# Mutations at a nanobody interface with a Brevibacillus DinB-like protein

The nanobody covered a surface of the DinB-like domain-containing protein from Brevibacillus where helices, rich in histidine and aromatic residues, meet a short strand and several proline-containing loops. All structures were predicted and all outcomes came from a computed interface score, with none confirmed by experiment.

Target sequence: MNIHAVRTELIDKVDGLSDTELNQRAMEGVWTIGQVLEHLYLTEKAVAYHVRKALSNEDVQIEPKSISLILDRSNKVQAPAPYEPTDEPKHLQDLLLKLESTRTSLLAACEGAESSQLAKKGFTHPAFGLLDINQWIEFVGLHEQRHLEQIKEIKAHLSV

Starting nanobody: QVQLVETGGGLVQAGGSLRLSCAASGRTSSILSMAWFRQAPGTEREFVALITRDGSTEYADSVKGRFVISRDNDKNMAYLQMNSLKSEDTAIYYCGAVTNYLYFSFDIVESYSYWGQGTQVTVSS

The two are predicted to dock like this:
Amino acid sequence: MNIHAVRTELIDKVDGLSDTELNQRAMEGVWTIGQVLEHLYLTEKAVAYHVRKALSNEDVQIEPKSISLILDRSNKVQAPAPYEPTDEPKHLQDLLLKLESTRTSLLAACEGAESSQLAKKGFTHPAFGLLDINQWIEFVGLHEQRHLEQIKEIKAHLSV
Amino acid sequence: QVQLVETGGGLVQAGGSLRLSCAASGRTSSILSMAWFRQAPGTEREFVALITRDGSTEYADSVKGRFVISRDNDKNMAYLQMNSLKSEDTAIYYCGAVTNYLYFSFDIVESYSYWGQGTQVTVSS
Repeated sequence: MNIHAVRTELIDKVDGLSDTELNQRAMEGVWTIGQVLEHLYLTEKAVAYHVRKALSNEDVQIEPKSISLILDRSNKVQAPAPYEPTDEPKHLQDLLLKLESTRTSLLAACEGAESSQLAKKGFTHPAFGLLDINQWIEFVGLHEQRHLEQIKEIKAHLSV
Repeated sequence: QVQLVETGGGLVQAGGSLRLSCAASGRTSSILSMAWFRQAPGTEREFVALITRDGSTEYADSVKGRFVISRDNDKNMAYLQMNSLKSEDTAIYYCGAVTNYLYFSFDIVESYSYWGQGTQVTVSS
């Protein structure tokens, strides 16, 4: 999944939303668009941190793995605490700055490294196993794509 | 709701072998990976091995080459074959399951929401 293409569409879908629309809840127990964006920020921030850590470690042998299951929205998923958004009102421009800052950090951590070098570094995903840095970047794109579809559904429900 | 029950622990001499089993019940179709952790007295629960739904495996360095994790998805079972056992392998062994591929912790033990009650493994010299 191309992280730049997904981010471009994400920004297109949320650009122009008011803070009222951003924080409007479509139904009880469903995240607002602002909460979805905050969750994306928190997750990518954690990935960026662990990518930097993994790049300073010794090379490891990592087998390729498919992580396309992330796109399957038919699965029931529980919301664990580490990446749960807060209930506080969100502000679109603040969230967009956080998303951009975190993306910049992720890409800067990988600056000057070739794909073959990134393939020798990694860390464990508890559901998918040991993933290399290229796959973690793929994870970021797939995770954002999944939540972009969620945002499209929320927008449709709210007629925005 | 997933329930996990471990069996197969016991006393074994150093150099010996033991096989642990973990039976999953409940909403087992939601299980993405199963894993073994262990805890010796006075220590934190430590990662031993995991196996994903598609059969990918990962091991802690201390057990690589000696332990083999496997899974029977039809029977909702995970197994840990422990060979060349050492006294430092003495611990309570816990089976864990992950059902969430989007919301997880990078402290791997914190990502496991479902745990068995544990089974004691004691390796005598």

Residues are numbered sequentially along each chain, not by an antibody scheme. Every mutation was in the binder, and each trial was made from and compared with the current lead, the best design up to that point.

## CDR1 and the middle of CDR3

Trial 1 combined L32S in CDR1 with Y103R in CDR3, and predicted affinity fell sharply. L32 had rested on target A127, and Y103 on target H39 and the V77–P80 loop. Losing these largely nonpolar contacts may have mattered, but the variant could not be placed reliably, and neither mutation could be singled out.

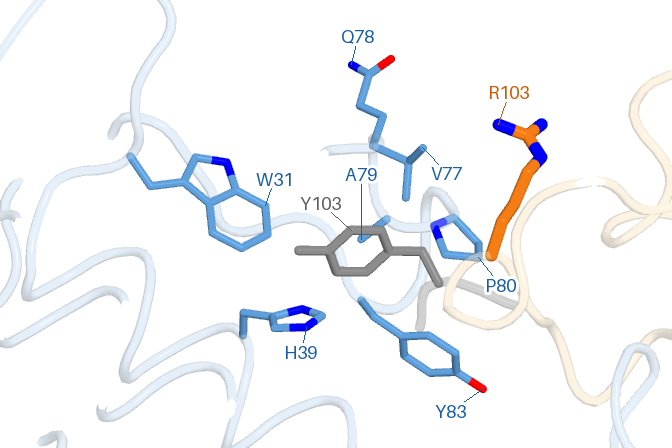
Y103R near target H39, V77, Q78, A79 and P80, with the old side chain gray, the new one orange and target residues blue. In every panel, a dashed line is a polar contact in that particular model; only those that persist from model to model count as bonds in the text.

In trial 2, S33T in CDR1 was predicted to destabilize the complex greatly. S33 had hydrogen-bonded to the backbone of target P126. Threonine keeps the hydroxyl, so its extra methyl may have lacked room, although no dependable binding arrangement emerged to show this.

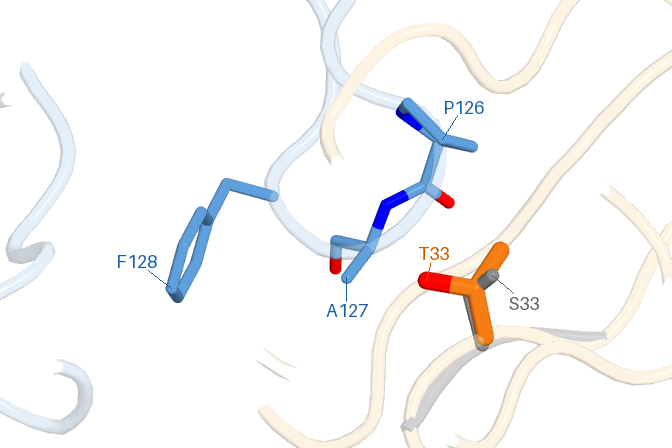
S33T near target P126, A127 and F128, with the variant laid onto the earlier design's pose.

Trial 3 introduced F104V in CDR3, which was expected to give a stronger binder and became the current lead. The phenylalanine had touched target H125, P126, W136 and F139. Valine kept the last two and packed against target A46, V47 and Y83, while binder S105 gained hydrogen bonds to target H50 and Y83. The smaller side chain probably let the loop settle against this hydrophobic patch, outweighing lost CDR2 contacts with target F128 and L130.

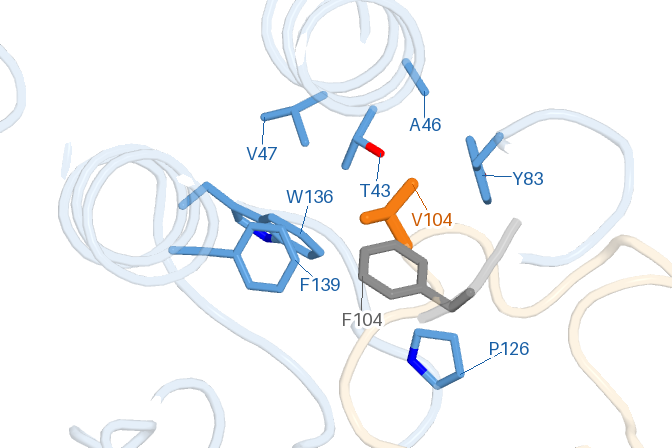
F104V among target A46, V47, Y83, W136 and F139, with the old binder laid onto the new pose.

With N100D and L102D in trial 4, predicted affinity rose, and both were carried forward. N100 had lain against target V77, and L102 against target R146. The binder shifted, both aspartates formed salt bridges with R146, and D102 also hydrogen-bonded to target H39, H143 and H147. Carboxylates appeared to suit this cluster of cationic and hydrogen-donating groups, though their separate contributions were unresolved.

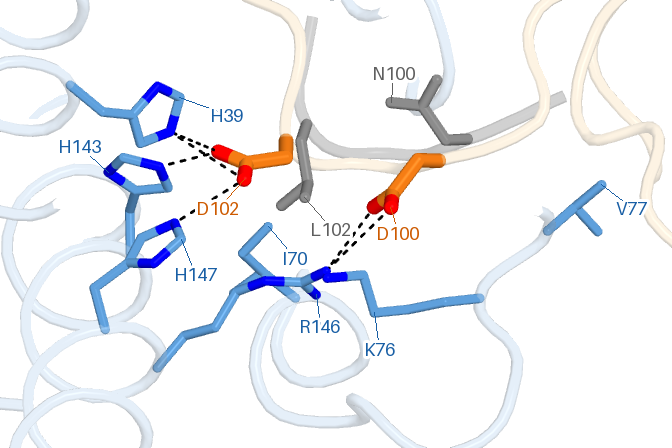
N100D and L102D near target H39, V77, H143, R146 and H147.

## CDR1, CDR2 and the flanks of the CDR3 tip

Trial 5 paired S30W in CDR1 with T52K in CDR2 and was far inferior by the score. Both original residues had only grazed the target. W30 packed on target N75 and V77, and K52 packed on target F128 and hydrogen-bonded to its backbone. However, K52 also approached target K65, so charge repulsion may have contributed.

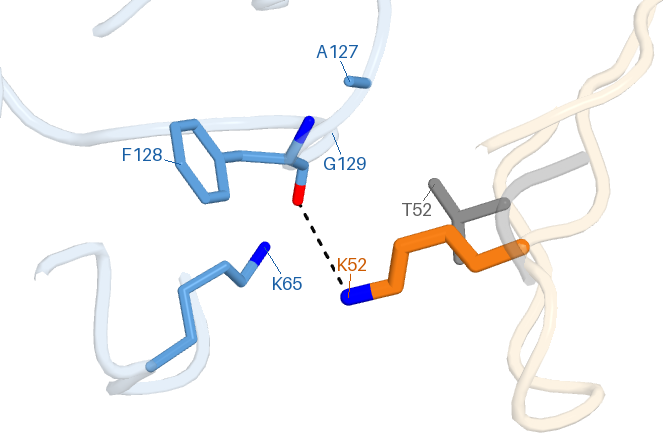
T52K near target K65, A127, F128 and G129.

R27N in CDR1 and Y101S in CDR3, tried in trial 6, left predicted affinity about level and were not kept. Position 27 went from no stable contact to brushing target N75. S101 lost the tyrosine's packing on target L69, I70 and A127, but retained contact with target F128 and the backbone hydrogen bond to target H125. The ring seemed dispensable here, perhaps partly because binder L32 took up contact with L69.

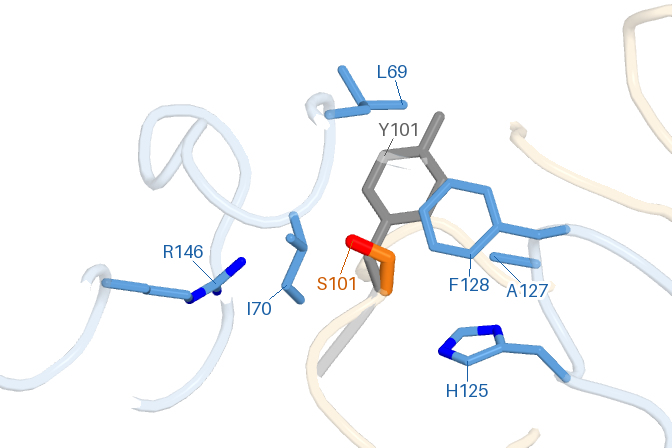
Y101S near target L69, I70, H125, A127 and F128.

The trial 7 variant, V104F with F106S, was expected to be a much weaker binder. F104 touched more of the target than valine had, whereas S106 gave up packing on target K45, A46 and Y49. The salt bridge from binder D100 to target R146 also disappeared. Trial 3 suggested that the bulk at 104 was unfavorable, but losing the ring at 106 may have cost as well.

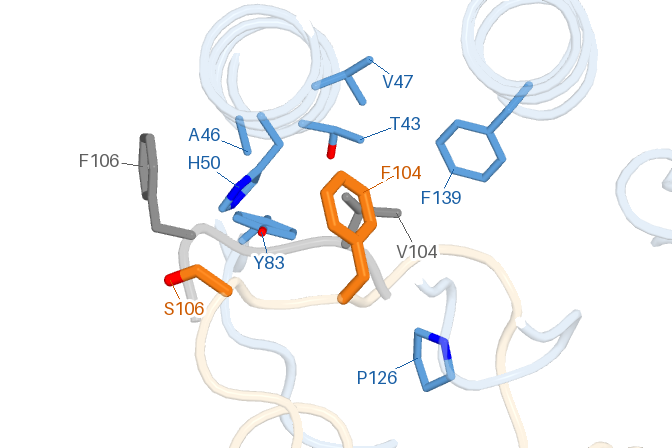
V104F and F106S near target T43, A46, V47, H50, Y83 and F139.

Trial 8 exchanged two CDR3 aromatics, F106Y and Y114F, with no clear effect on the score, so the current lead stood. Y106 preserved the phenylalanine's contacts and added target Y83, while F114 stayed on target A79 and added V77. Either ring apparently served at these positions.

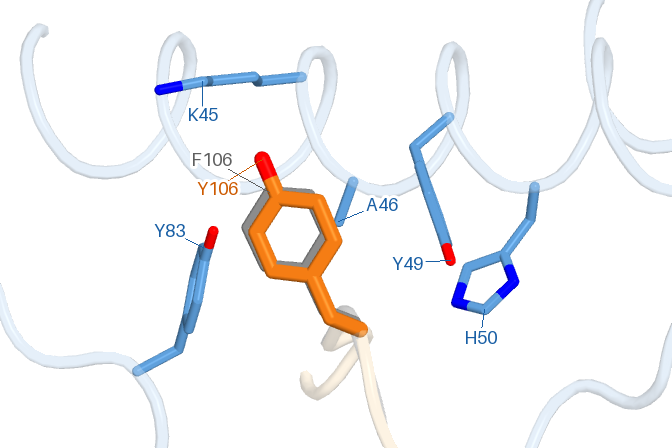
F106Y beside target K45, A46, Y49, H50 and Y83.

In trial 9, S56G in CDR2 left the predicted stability of the complex essentially unchanged and was set aside. Neither residue made a persistent contact with the target.

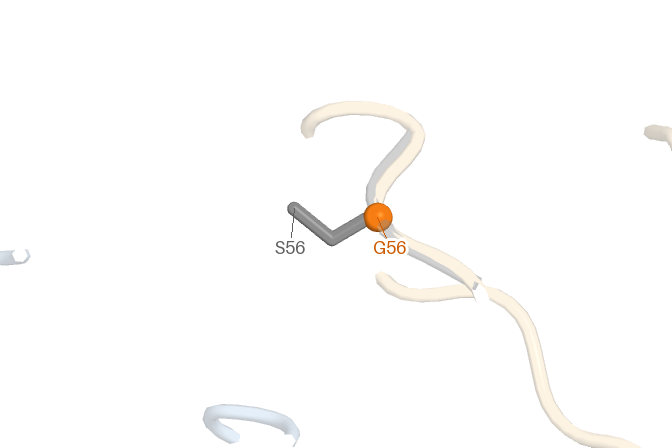
S56G, with no target residue close enough to be drawn.

## Around target H50, Y83 and P126

S105T, in trial 10, was comparable by the score and was not adopted. Like serine, threonine packed on target Y83 and hydrogen-bonded through its backbone to target H50, suggesting that this CDR3 site had room for a methyl group.

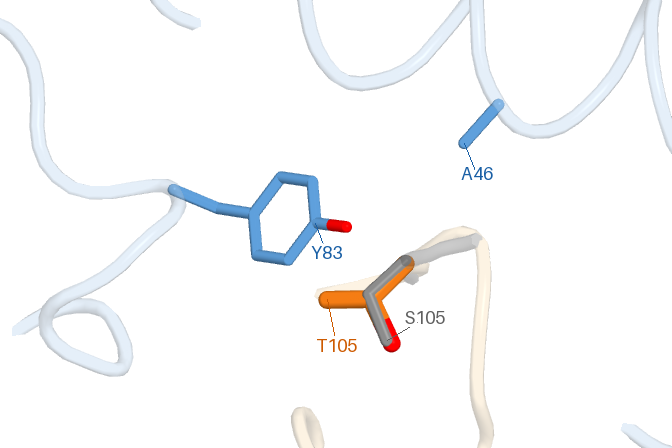
S105T near target A46 and Y83.

Trial 11 combined S30L with Y103V and was predicted to stabilize the complex, making it the current lead. L30 remained peripheral, just reaching target N75 and V77. Y103 had packed on target A81, whereas V103 packed on target P126 and made a backbone hydrogen bond to target H125. The compact valine may have brought CDR3 closer to that loop, although it was not tested alone.

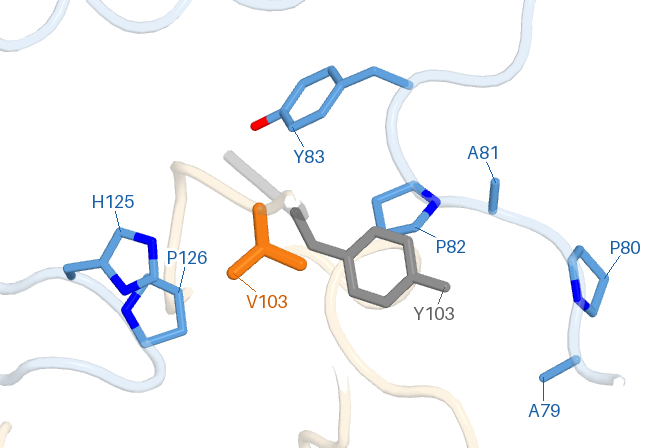
Y103V among target A81, P82, Y83, H125 and P126.

Predicted affinity fell in trial 12, which placed T99F and S111W in CDR3. F99 lost the backbone hydrogen bond that threonine had made to target N75. S111 had skimmed target P82 and P126, while W111 packed on target H50, F123, H125 and P126. The lost bond or the added bulk may have outweighed this wider contact.

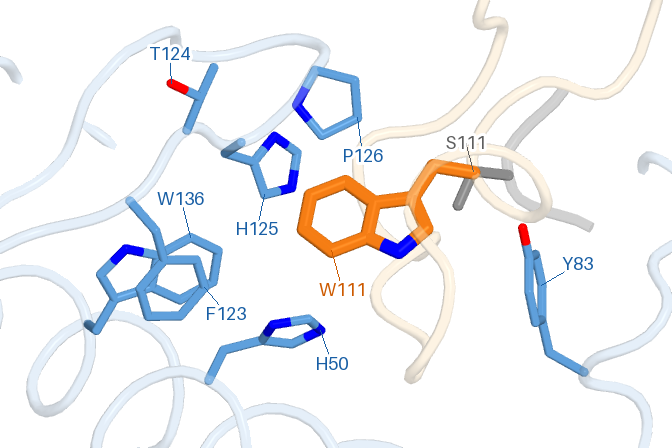
S111W near target H50, F123, H125 and P126.

Trial 13, with V103R and S105W, was inferior by the score. R103 lost valine's hydrogen bond to target H125 and most of its contact with P126. W105 reached target E84 and kept a backbone bond to H50, but lost serine's side-chain bonds to target H50 and Y83. Binder D100 also left target R146, suggesting that the larger residues disturbed the loop.

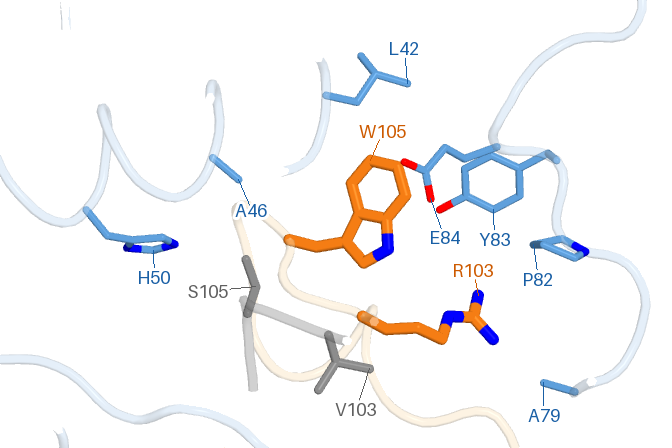
V103R and S105W near target H50, A79, Y83 and E84.

Y101N and S105P together, in trial 14, were expected to make a weaker binder. N101 kept the backbone bond to target H125 and packed on target I70 and F128, but no longer on L69 or A127. P105 rested on target Y83 without serine's hydrogen bonds to it, and the binder's D100 salt bridge was lost. Since serine had been tolerated at 101, proline was the likelier cause, though this was not isolated.

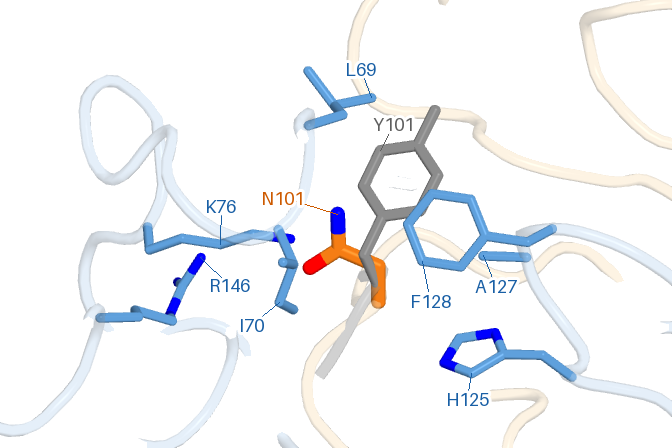
Y101N near target L69, I70, H125, A127 and F128.

Trial 15 tested S111Y alone, which was predicted to destabilize the complex. Tyrosine packed on target P126, where serine had made only glancing contact. The contacts did not explain the loss, but together with trial 12 it suggested that large rings fit poorly here.

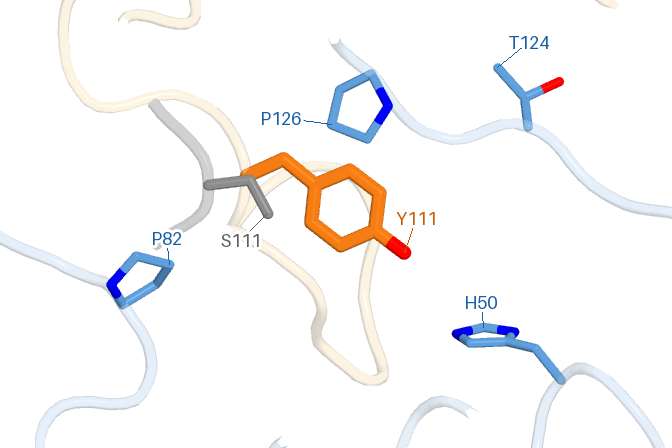
S111Y near target H50, P82, T124 and P126.

## CDR3 near the target's histidine cluster and P82

With Y101P and D102L in trial 16, predicted affinity declined. P101 retained the backbone bond to target H125 and contact with L69 and F128, but lost I70 and A127. L102 packed on target I70, H143 and R146 in place of the aspartate's hydrogen bonds and salt bridge, and binder D100 lost its salt bridge too. Nonpolar packing probably substituted poorly for this network, though proline may also have constrained the loop.

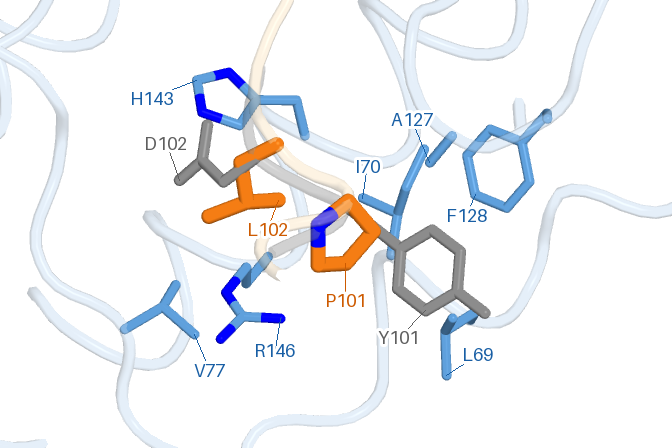
Y101P and D102L near target L69, I70, F128, H143 and R146.

The trial 17 variant, T99A with E110Q, was expected to bind about as well as the current lead and was not retained. A99 traded the backbone bond to target N75 for packing on target V77, and Q110 made fuller contact with target P82 than glutamate had. The N75 bond therefore seemed replaceable, pointing more toward bulk as the problem in trial 12.

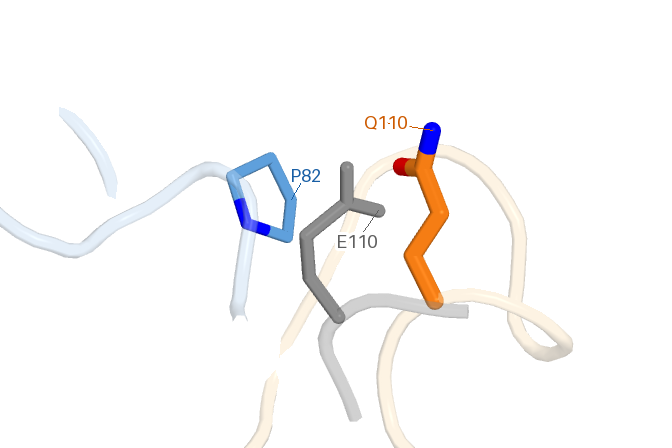
E110Q beside target P82.

Trial 18 combined D102A with I108P and was predicted to destabilize the complex severely. A102 merely touched target R146, without the salt bridge or the three histidine hydrogen bonds. P108 lost isoleucine's packing on target Y83 and made no lasting contact. Removal of the carboxylate plausibly contributed, as in trial 16, but proline's share was unknown.

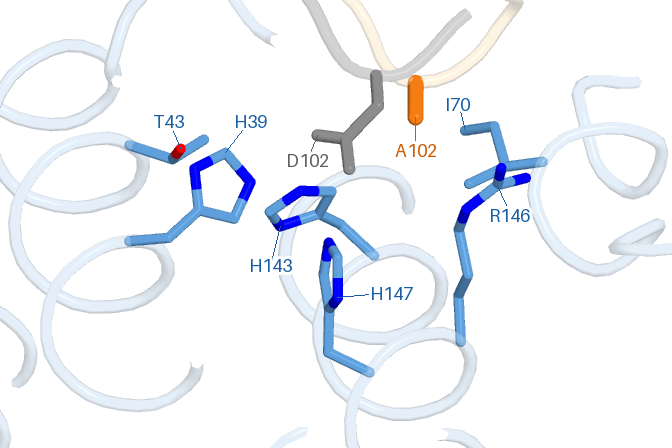
D102A near target H39, H143, R146 and H147.

## The interface as a whole

The best design was that of trial 11, carrying S30L, N100D, L102D, Y103V and F104V. It was far superior to the starting nanobody by the score, and its interface was predicted with confidence.

Final sequence: QVQLVETGGGLVQAGGSLRLSCAASGRTSLILSMAWFRQAPGTEREFVALITRDGSTEYADSVKGRFVISRDNDKNMAYLQMNSLKSEDTAIYYCGAVTDYDVVSFDIVESYSYWGQGTQVTVSS

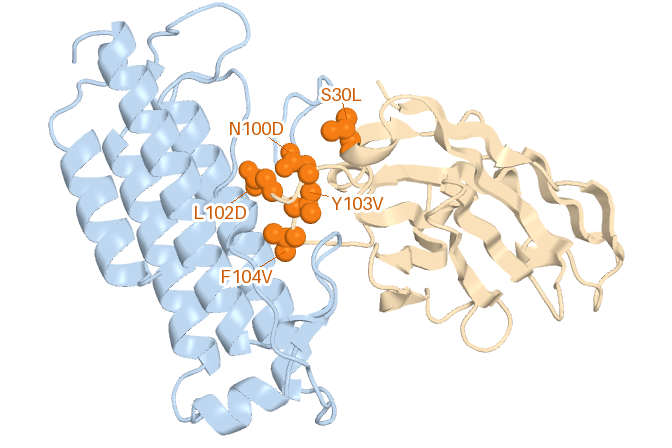
The whole final complex, with the target pale blue, the binder pale orange and side chains that differ from the start as orange spheres.

The predictions favored an interface carried mainly by CDR3, with aspartates at binder positions 100 and 102 facing target R146 and the H39, H143 and H147 cluster. They favored compact hydrophobic residues next, with valine at 103 against target P126 and at 104 against target A46, V47, Y83 and W136. A small hydroxyl residue suited 105, beside target H50 and Y83, and an aromatic suited 106. Position 101 kept its backbone bond to target H125 with every side chain tried. In CDR1, serine was preferred at 33, bonded to the backbone of target P126.

The predictions argued against threonine at 33, phenylalanine at 104 and large aromatics at 111. Less certainly, because these came in pairs with other mutations, they disfavored removing the carboxylate at 102, arginine at 103, tryptophan or proline at 105, proline at 108, and lysine at 52 near target K65. Additional packing was not enough by itself to raise predicted affinity.